The target is an Rrf2 family transcriptional regulator from bacteria.

Target sequence: MRLSTKSRYGTRMLIDIAENYHDGPVSVAEIASRTGISEKYMEKLIRRLKRAGLVLSKRGPKGGHILAKPAGHITVGDVVRALEDWVVLKGCSAGKDACDTCARQNSCPTKIVWEQANAAMFQTLDAYTLQSLLKPGL

Starting minibinder sequence: SNEEDAAMLKMMINMLKDMEPELRKAKEERGITSPEQLYQYARPYMDPELDDELLRRAAEEMFKILNQ

Predicted structure:
């Protein structure tokens, strides 16, 4: 279970949007210029972040991206859940299909281990909102 | 396009530079002596959807940096 560059760069993108949102939607070109993230890569991440309800897009010459919720209501855990494919453990231990077919809740000896490991990781990640990462003092 | 690949390559090199302390330590401790070994070490930390061939090219550049 590893956090990939998707989580790292997705969080950087959202922080940039949150810091620059005041002047209207933030374009991919503006984010790229400030962060060094390629526009092509950002468009892949934005597609996932939109599907997760974290980003909205506006069309047109003054279009761009905005946060779908206030920065204080988006956690690092929300970003990880949106971007990392291995986070199929959101409701189950390792081996998602094995638990889905088992249906043994109280008799599964490994279920609580994986549930607690998953909960502990997201307890940490969910303690940090995008708001808490803005400005100096990250 | 060639411009898109160049931007992606530059971003991938910067991704590896973000790992520079870890890569220097791994190079010394694991006996990494080639760009391919560096690529294989770094690959699990990278987005699986990134192009492998471009990432190998980025690892070639990063390997040169680590040897400076």
């Amino acid at each position: 279970m590893r956090l990939s560059t998707k989580s790292r760069y997705g969080t950087r993108m959202l922080i940039d949007i949150a810091e620059n949102y005041h002047d209207g939607p933030v374009s991919v070109a503006e984010i790229a210029s400030r962060t060094g993230i390629s526009e092509k890569y950002m468009e892949k991440l934005i597609r996932r972040l939109k599907r997760a309800g974290l980003v909205l897009s506006k069309r047109g010459p003054k279009g761009g991206h905005i946060l779908a919720k206030p920065a204080g209501h988006i956690t690092v855990g929300d970003v990880v859940r949106a971007l990392e494919d291995w986070v199929v453990l959101k409701g189950c231990s390792a081996g998602k299909d094995a638990c889905d077919t088992c249906a043994r809740q109280n008799s599964c000896p490994t279920k609580i281990v994986w549930e607690q490991a998953n909960a502990a990781m997201f307890q940490t990640l969910d303690a940090y909102t995008l708001q808490s990462l803005l400005k100096p003092g990250l | 396009s060639n411009e898109e690949d160049a931007a992606m390559l530059k971003m991938m090199i910067n991704m590896l530079k973000d790992m520079e302390p870890e890569l220097r330590k791994a190079k010394e401790e694991r006996g990494i002596t080639s760009p391919e070994q560096l690529y294989q070490y770094a690959r699990p930390y990278m987005d699986p959807e990134l192009d492998d061939e471009l990432l190998r090219r980025a690892a070639e550049e990063m390997f040169k940096i680590l040897n400076q």

All structures and changes in binding described here are predictions, not measurements.

## Candidate 1: Asp47

The substitution p.Asp47Met, in the binder loop after helix 2, ranks worse than the starting design. Asp47 lies against target Lys6 and Tyr41, hydrogen-bonds to that tyrosine, and uses its backbone to bond to target Thr5. With methionine, the binder cannot be placed reliably, suggesting that this polar niche suits a short hydrogen-bond acceptor. The starting design remains the current lead.

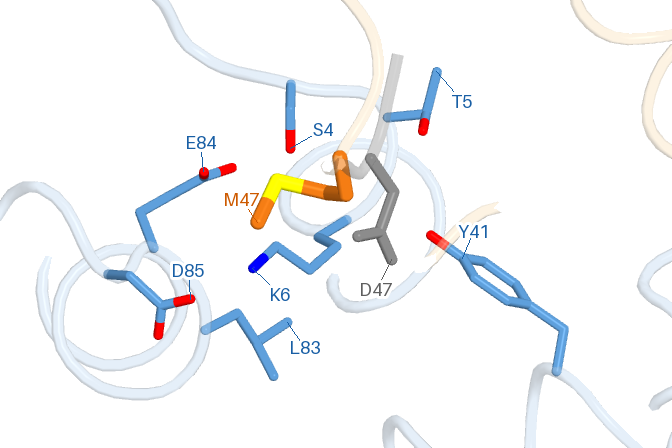
Binder p.Asp47Met overlaid on the earlier pose, with the old side chain gray, the new one orange and target residues, including Thr5, Lys6 and Tyr41, blue. Throughout, dashed lines are the polar contacts of just the one model drawn; the discussion ignores those that don't recur across predictions.

## Candidate 2: Asn14 and Glu49

With p.Asn14Lys/p.Glu49Tyr, predicted binding is reduced, and neither substitution is kept. Asn14 in helix 1 only grazes target Tyr9, while Glu49 in the loop forms salt bridges with target Lys44 and Arg48. The new complex is too uncertain to interpret. An added lysine may be unwelcome on this basic target surface, but its effect cannot be separated from the tyrosine's.

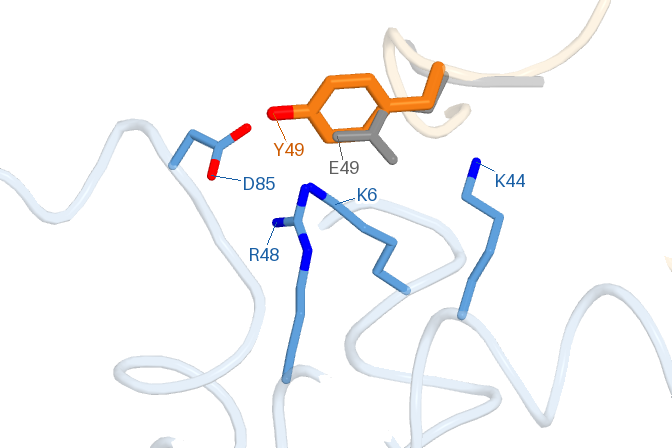
Binder p.Glu49Tyr overlaid on the earlier pose, beside target Lys6, Lys44, Arg48 and Asp85.

## Candidate 3: Asp47 and Glu49

The loop pair p.Asp47Pro/p.Glu49Ala is predicted to destabilize the complex and is set aside. Proline lacks both a backbone amide hydrogen and the carboxylate that Asp47 offers target Tyr41, and alanine cannot pair with target Lys44 or Arg48. No dependable binding geometry emerges, and either substitution could be responsible.

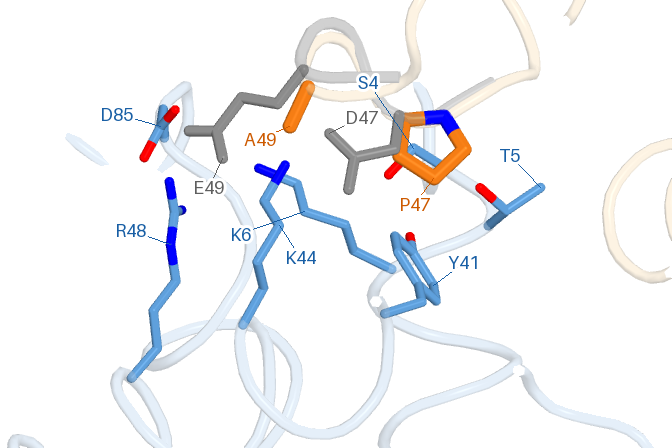
Binder p.Asp47Pro/p.Glu49Ala overlaid on the earlier pose, near target Thr5, Lys6, Tyr41, Lys44 and Arg48.

## Candidate 4: Asp18 and Pro48

Together, p.Asp18Glu/p.Pro48Glu are predicted to boost binding greatly. In helix 1, Asp18 hydrogen-bonds to target Tyr9 and pairs with target Arg12. Glutamate, one methylene longer, keeps those interactions, rests against the tyrosine and also reaches target Arg8. In the loop, Glu48 turns proline's glancing contact with target Lys6 into a salt bridge, although it lies near the like charge of target Asp85.

Better pairing with basic residues probably explains the gain, though neither substitution can be credited alone. This candidate becomes the current lead.

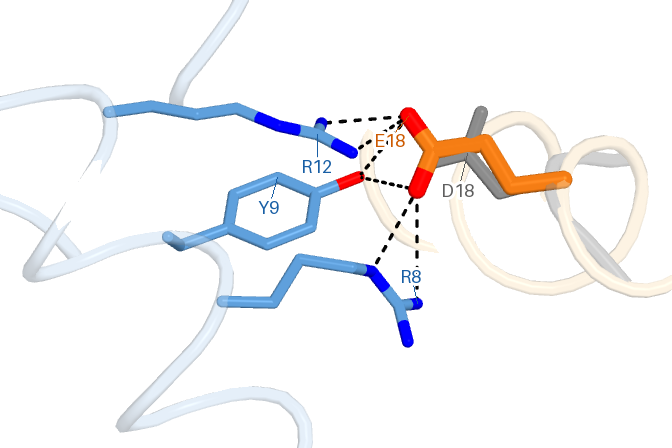
Binder p.Asp18Glu with target Arg8, Tyr9 and Arg12.

## Candidate 5: Glu28

After p.Glu28Ile in helix 1, predicted binding is essentially unchanged. Neither side chain makes lasting contact with the target, which plausibly explains why trading a charge for a hydrocarbon matters so little. The current lead keeps Glu28.

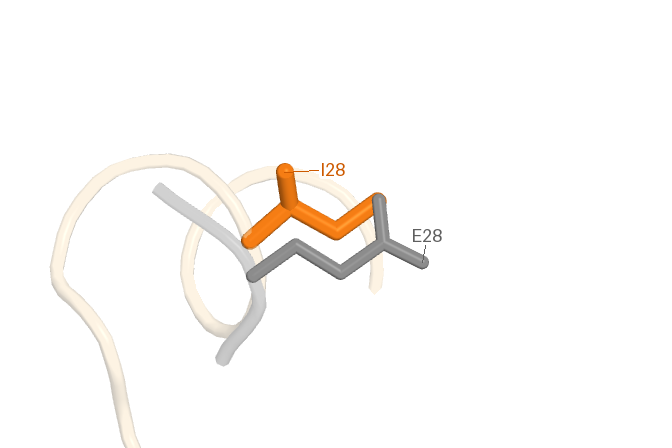
Binder p.Glu28Ile, with no target residue near enough to be drawn.

## Candidate 6: Met46 and Asp47

The candidate carrying p.Met46Ser/p.Asp47Val ranks far worse, so the current lead stands. In its loop, Met46 rests on target Thr5, and Asp47 now adds a salt bridge with target Lys44 to its earlier contacts. Serine offers less nonpolar surface, and valine has no polar side-chain group. Either loss could matter, but the candidate has no trustworthy placement in which to check.

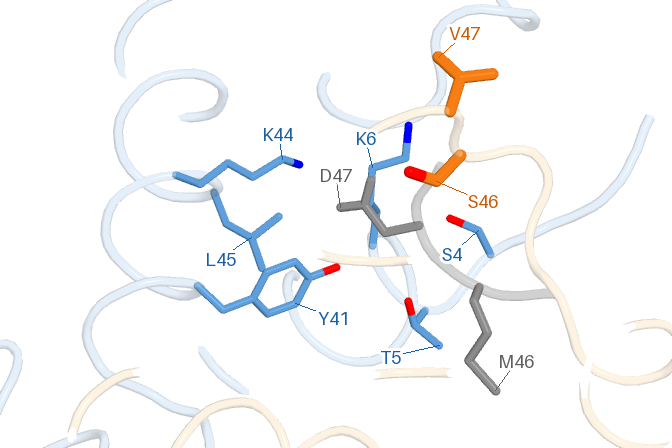
Binder p.Met46Ser/p.Asp47Val overlaid on the earlier pose, near target Thr5, Lys6, Tyr41 and Lys44.

## Candidate 7: Met8

In helix 1, p.Met8Asp is predicted to stabilize the complex. Methionine lies against target Lys40 and Tyr41, whereas aspartate hydrogen-bonds to target Ser38 and forms a salt bridge with that lysine. A patch presenting a hydroxyl and a positive charge appears better served by a carboxylate than by nonpolar contact. Asp8 joins the current lead.

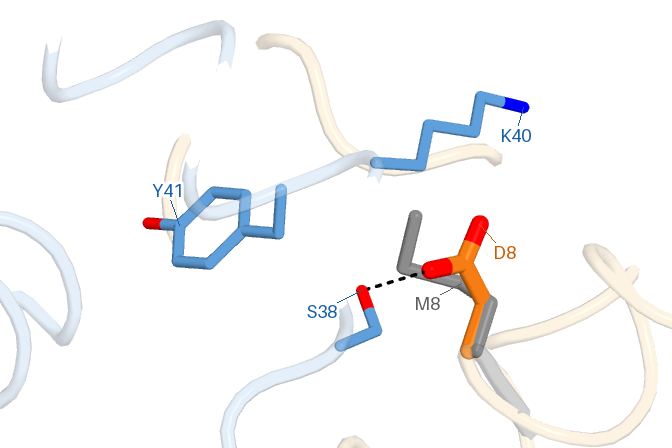
Binder p.Met8Asp with target Ser38, Lys40 and Tyr41.

## Candidate 8: Asp5

The substitution p.Asp5Val ranks about level with the current lead and is not adopted. Asp5, early in helix 1, only brushes target Lys40, and valine makes no persistent contact. An acid that is merely near a lysine seems to contribute little.

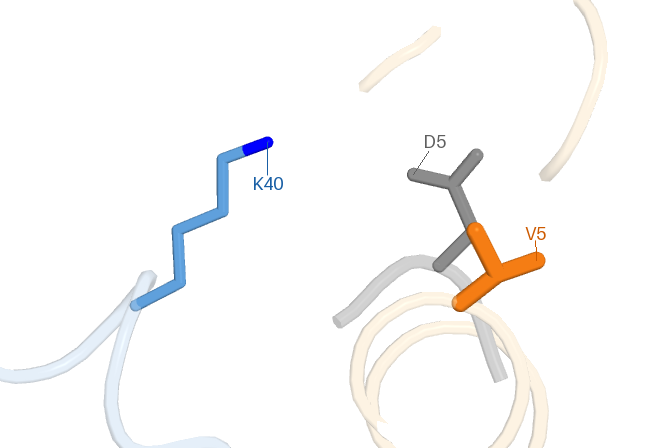
Binder p.Asp5Val with target Lys40.

## Candidate 9: Tyr45 and Leu50

With p.Tyr45Phe/p.Leu50Thr, predicted binding is sharply reduced, and the pair is dropped. Tyr45 in helix 2 leans on target Arg2 and shares a main-chain hydrogen bond with target Thr5, while Leu50 in the loop touches target Tyr41. Phenylalanine removes only a hydroxyl, whereas threonine is shorter and more polar than leucine. Poorer packing at position 50 is plausible, but the new arrangement is uncertain and neither change is isolated.

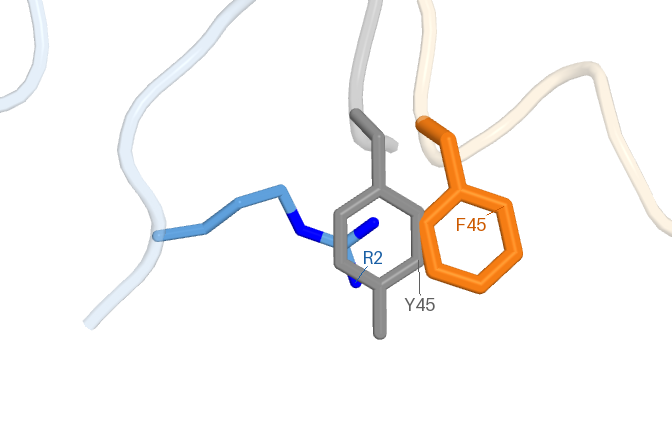
Binder p.Tyr45Phe with target Arg2.

## Candidate 10: Glu18

On its own, p.Glu18Ala is predicted to diminish binding severely. Alanine removes the helix 1 carboxylate that links target Arg8, Tyr9 and Arg12, and the binder no longer takes up a well-defined position. This polar cluster therefore appears to be an anchor. Glu18 stays.

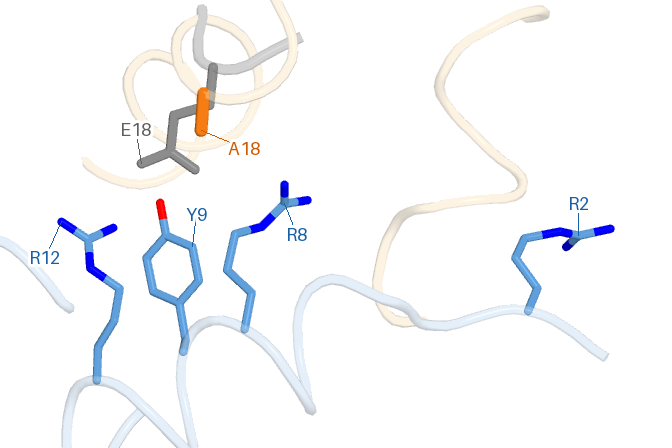
Binder p.Glu18Ala with target Arg2, Arg8, Tyr9 and Arg12.

## Candidate 11: Asp8 and Glu49

The combination p.Asp8Gly/p.Glu49Gln ranks far worse and is not carried forward. Glycine has no side chain to engage target Ser38 and Lys40, and it may also loosen helix 1. Glutamine preserves the size of loop residue Glu49 but not its salt bridge to target Arg48. The modelled complex is unreliable, and the loss cannot be apportioned between the substitutions.

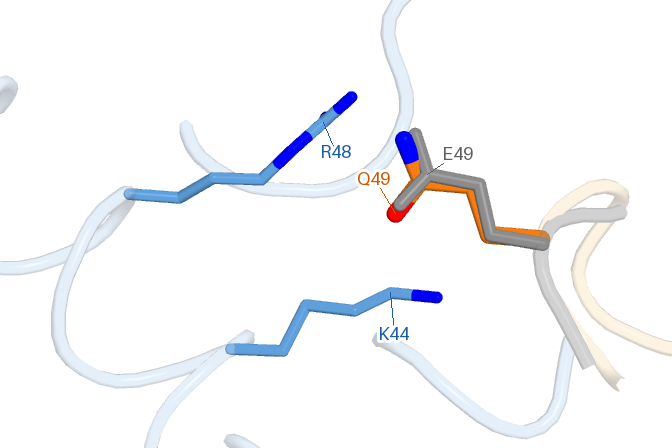
Binder p.Glu49Gln overlaid on the earlier pose, beside target Lys44 and Arg48.

## Candidate 12: Leu50

The loop substitution p.Leu50Ile is predicted to diminish binding. Both isomers sit against target Tyr41, so the contacts do not explain the difference. Branching closer to the backbone may suit the loop less well. The current lead retains leucine.

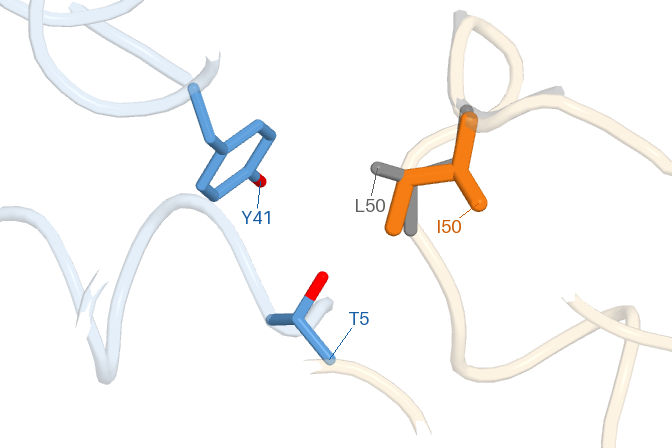
Binder p.Leu50Ile with target Thr5 and Tyr41.

## Candidate 13: Glu49

With p.Glu49Phe, predicted binding is improved. This loop position gives up its salt bridge to target Arg48 but keeps its backbone hydrogen bond to target Lys44, and the ring nestles among target Lys6, Tyr41, Lys44, Leu45 and Arg48. Lysine and arginine have long hydrocarbon stems, so a basic patch can also cradle a ring, and that packing apparently outweighs the lost ion pair.

Nearby, binder Pro44 gains a backbone hydrogen bond to target Arg2, and binder Asp47 gains hydrogen bonds to target Thr5 and the backbone of target Lys6. Binder Tyr45 and Met46 lose their packing against target Arg2 and Thr5, respectively. The similar tyrosine in candidate 2 may suffer from its hydroxyl, the accompanying Lys14 or the earlier sequence context. Phe49 enters the current lead.

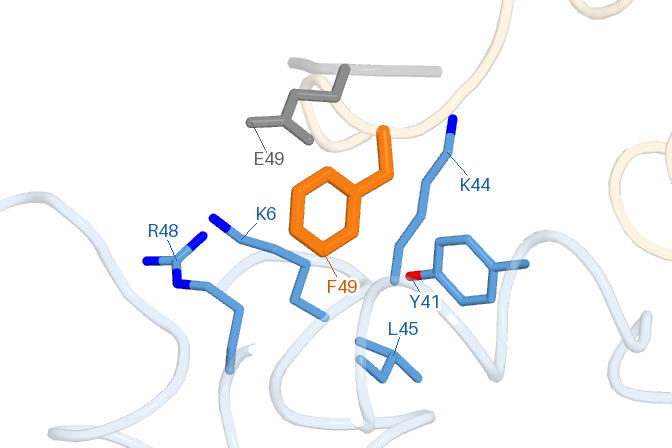
Binder p.Glu49Phe with target Lys6, Tyr41, Lys44, Leu45 and Arg48.

## Candidate 14: Tyr45 and Asp47

The pair p.Tyr45His/p.Asp47Phe is predicted to destabilize the complex greatly and is discarded. Binder Tyr45 now only skims target Ser4 and Thr5, whereas binder Asp47 hydrogen-bonds to target Thr5, Lys6 and Tyr41. A phenyl ring cannot reproduce that network, making it the likelier cause, although no credible placement is found and histidine may contribute.

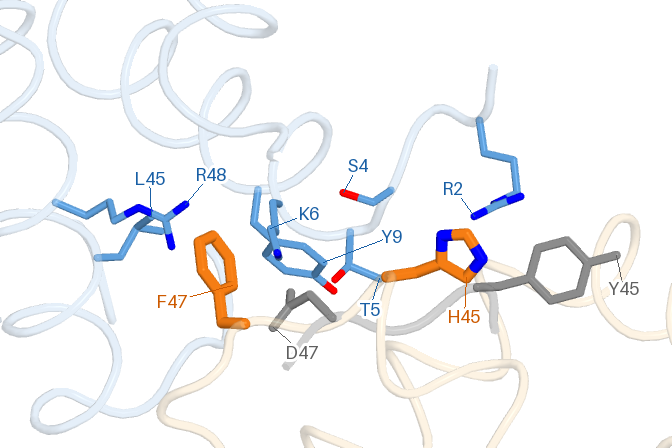
Binder p.Tyr45His/p.Asp47Phe with target residues including Arg2, Ser4, Thr5 and Lys6.

## Candidate 15: Phe49 and Leu50

Introducing p.Phe49Met/p.Leu50Ala into the loop gives a candidate that ranks far worse. Met49 still touches target Lys6, Tyr41 and Lys44, but loses the ring's contacts with target Leu45 and Arg48 and the backbone bond to target Lys44. Ala50 falls short of target Tyr41. Binder Met11 gains contact with target Tyr9, apparently too little to offset the combined losses. The current lead is unaltered.

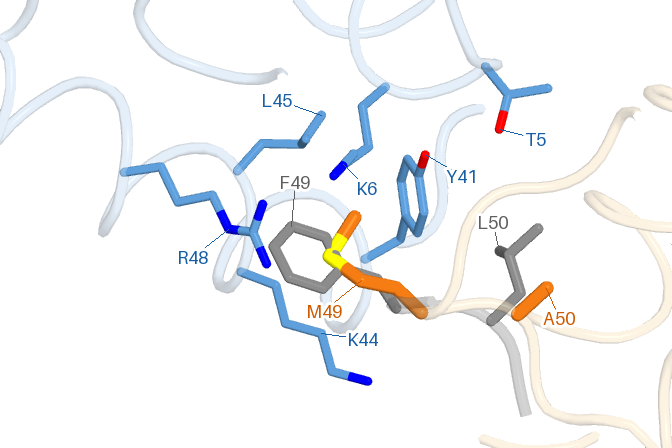
Binder p.Phe49Met/p.Leu50Ala with target Thr5, Lys6, Tyr41, Lys44, Leu45 and Arg48.

## Candidate 16: Glu18

After p.Glu18Ser, predicted binding is greatly reduced, and the binder's position becomes uncertain. Serine can hydrogen-bond, but lacks the length and charge to bridge target Arg8 and Arg12 from helix 1. Together with the alanine result, this suggests that the site needs an acid and that polarity alone is insufficient. Glutamate is retained.

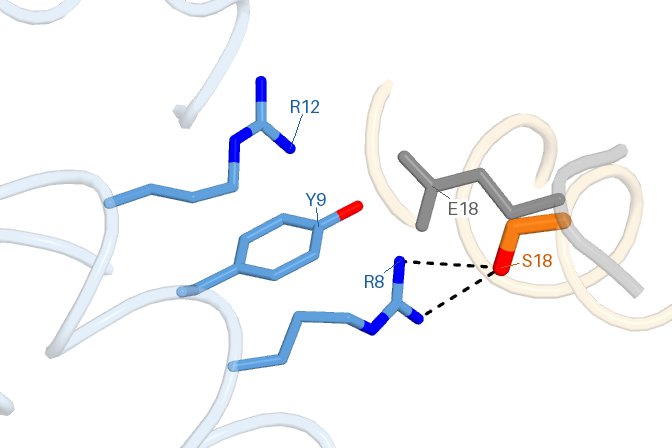
Binder p.Glu18Ser with target Arg8, Tyr9 and Arg12.

## Candidate 17: Glu48

The loop substitution p.Glu48Asp leaves predicted binding about the same. Glu48 now pairs with target Lys6 and Arg48, while the shorter aspartate pairs only with the lysine; both lie near target Asp85. The bridge to the arginine thus seems dispensable. The current lead keeps Glu48.

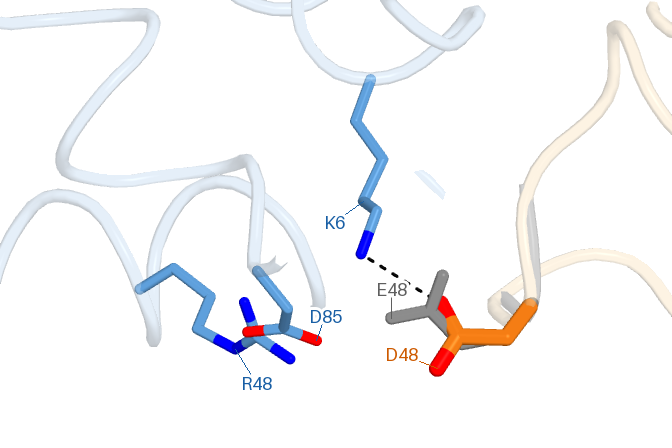
Binder p.Glu48Asp with target Lys6, Arg48 and Asp85.

## The final design and what the target favors

The best design is candidate 13, which carries p.Met8Asp/p.Asp18Glu/p.Pro48Glu/p.Glu49Phe. It ranks far better than the starting design, and its interface is predicted with confidence.

Final sequence: SNEEDAADLKMMINMLKEMEPELRKAKEERGITSPEQLYQYARPYMDEFLDDELLRRAAEEMFKILNQ

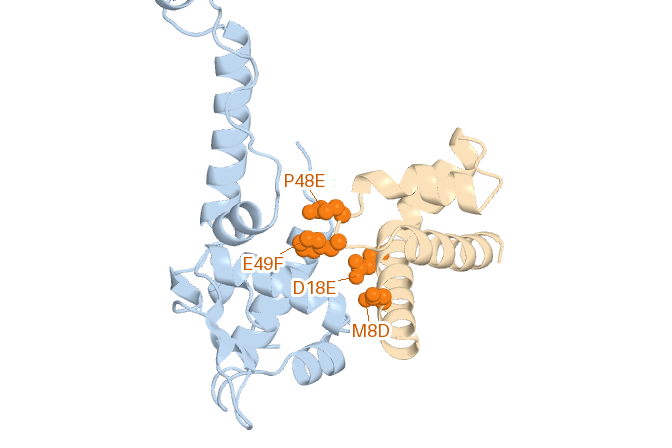
The whole final complex, with the target pale blue, the binder pale orange and the side chains that differ from the start as orange spheres.

Along binder helix 1, the predictions favor acids on either side of a nonpolar center: aspartate at position 8 for target Ser38 and Lys40, and glutamate at 18 for target Arg8, Tyr9 and Arg12. Between them, binder Met11 and Met15 both lie against target Tyr41, although neither is tested by substitution.

In the binder loop, they favor aspartate at 47 for hydrogen bonds to target Thr5, Lys6 and Tyr41, and either acid at 48 beside target Lys6. Phenylalanine at 49 suits the patch around target Tyr41 and Leu45, and leucine at 50 is preferred even to its isomer.

The predictions argue against small neutral residues at binder position 18 and against trimming the nonpolar pair at 49 and 50. Every candidate with a nonpolar replacement for Asp47 also ranks worse, though only methionine is tested alone, while the changes tried at 5 and 28 make little difference. Overall, this basic surface is predicted to reward carboxylates that reach specific partners, together with an aromatic ring where its side chains offer a place to pack.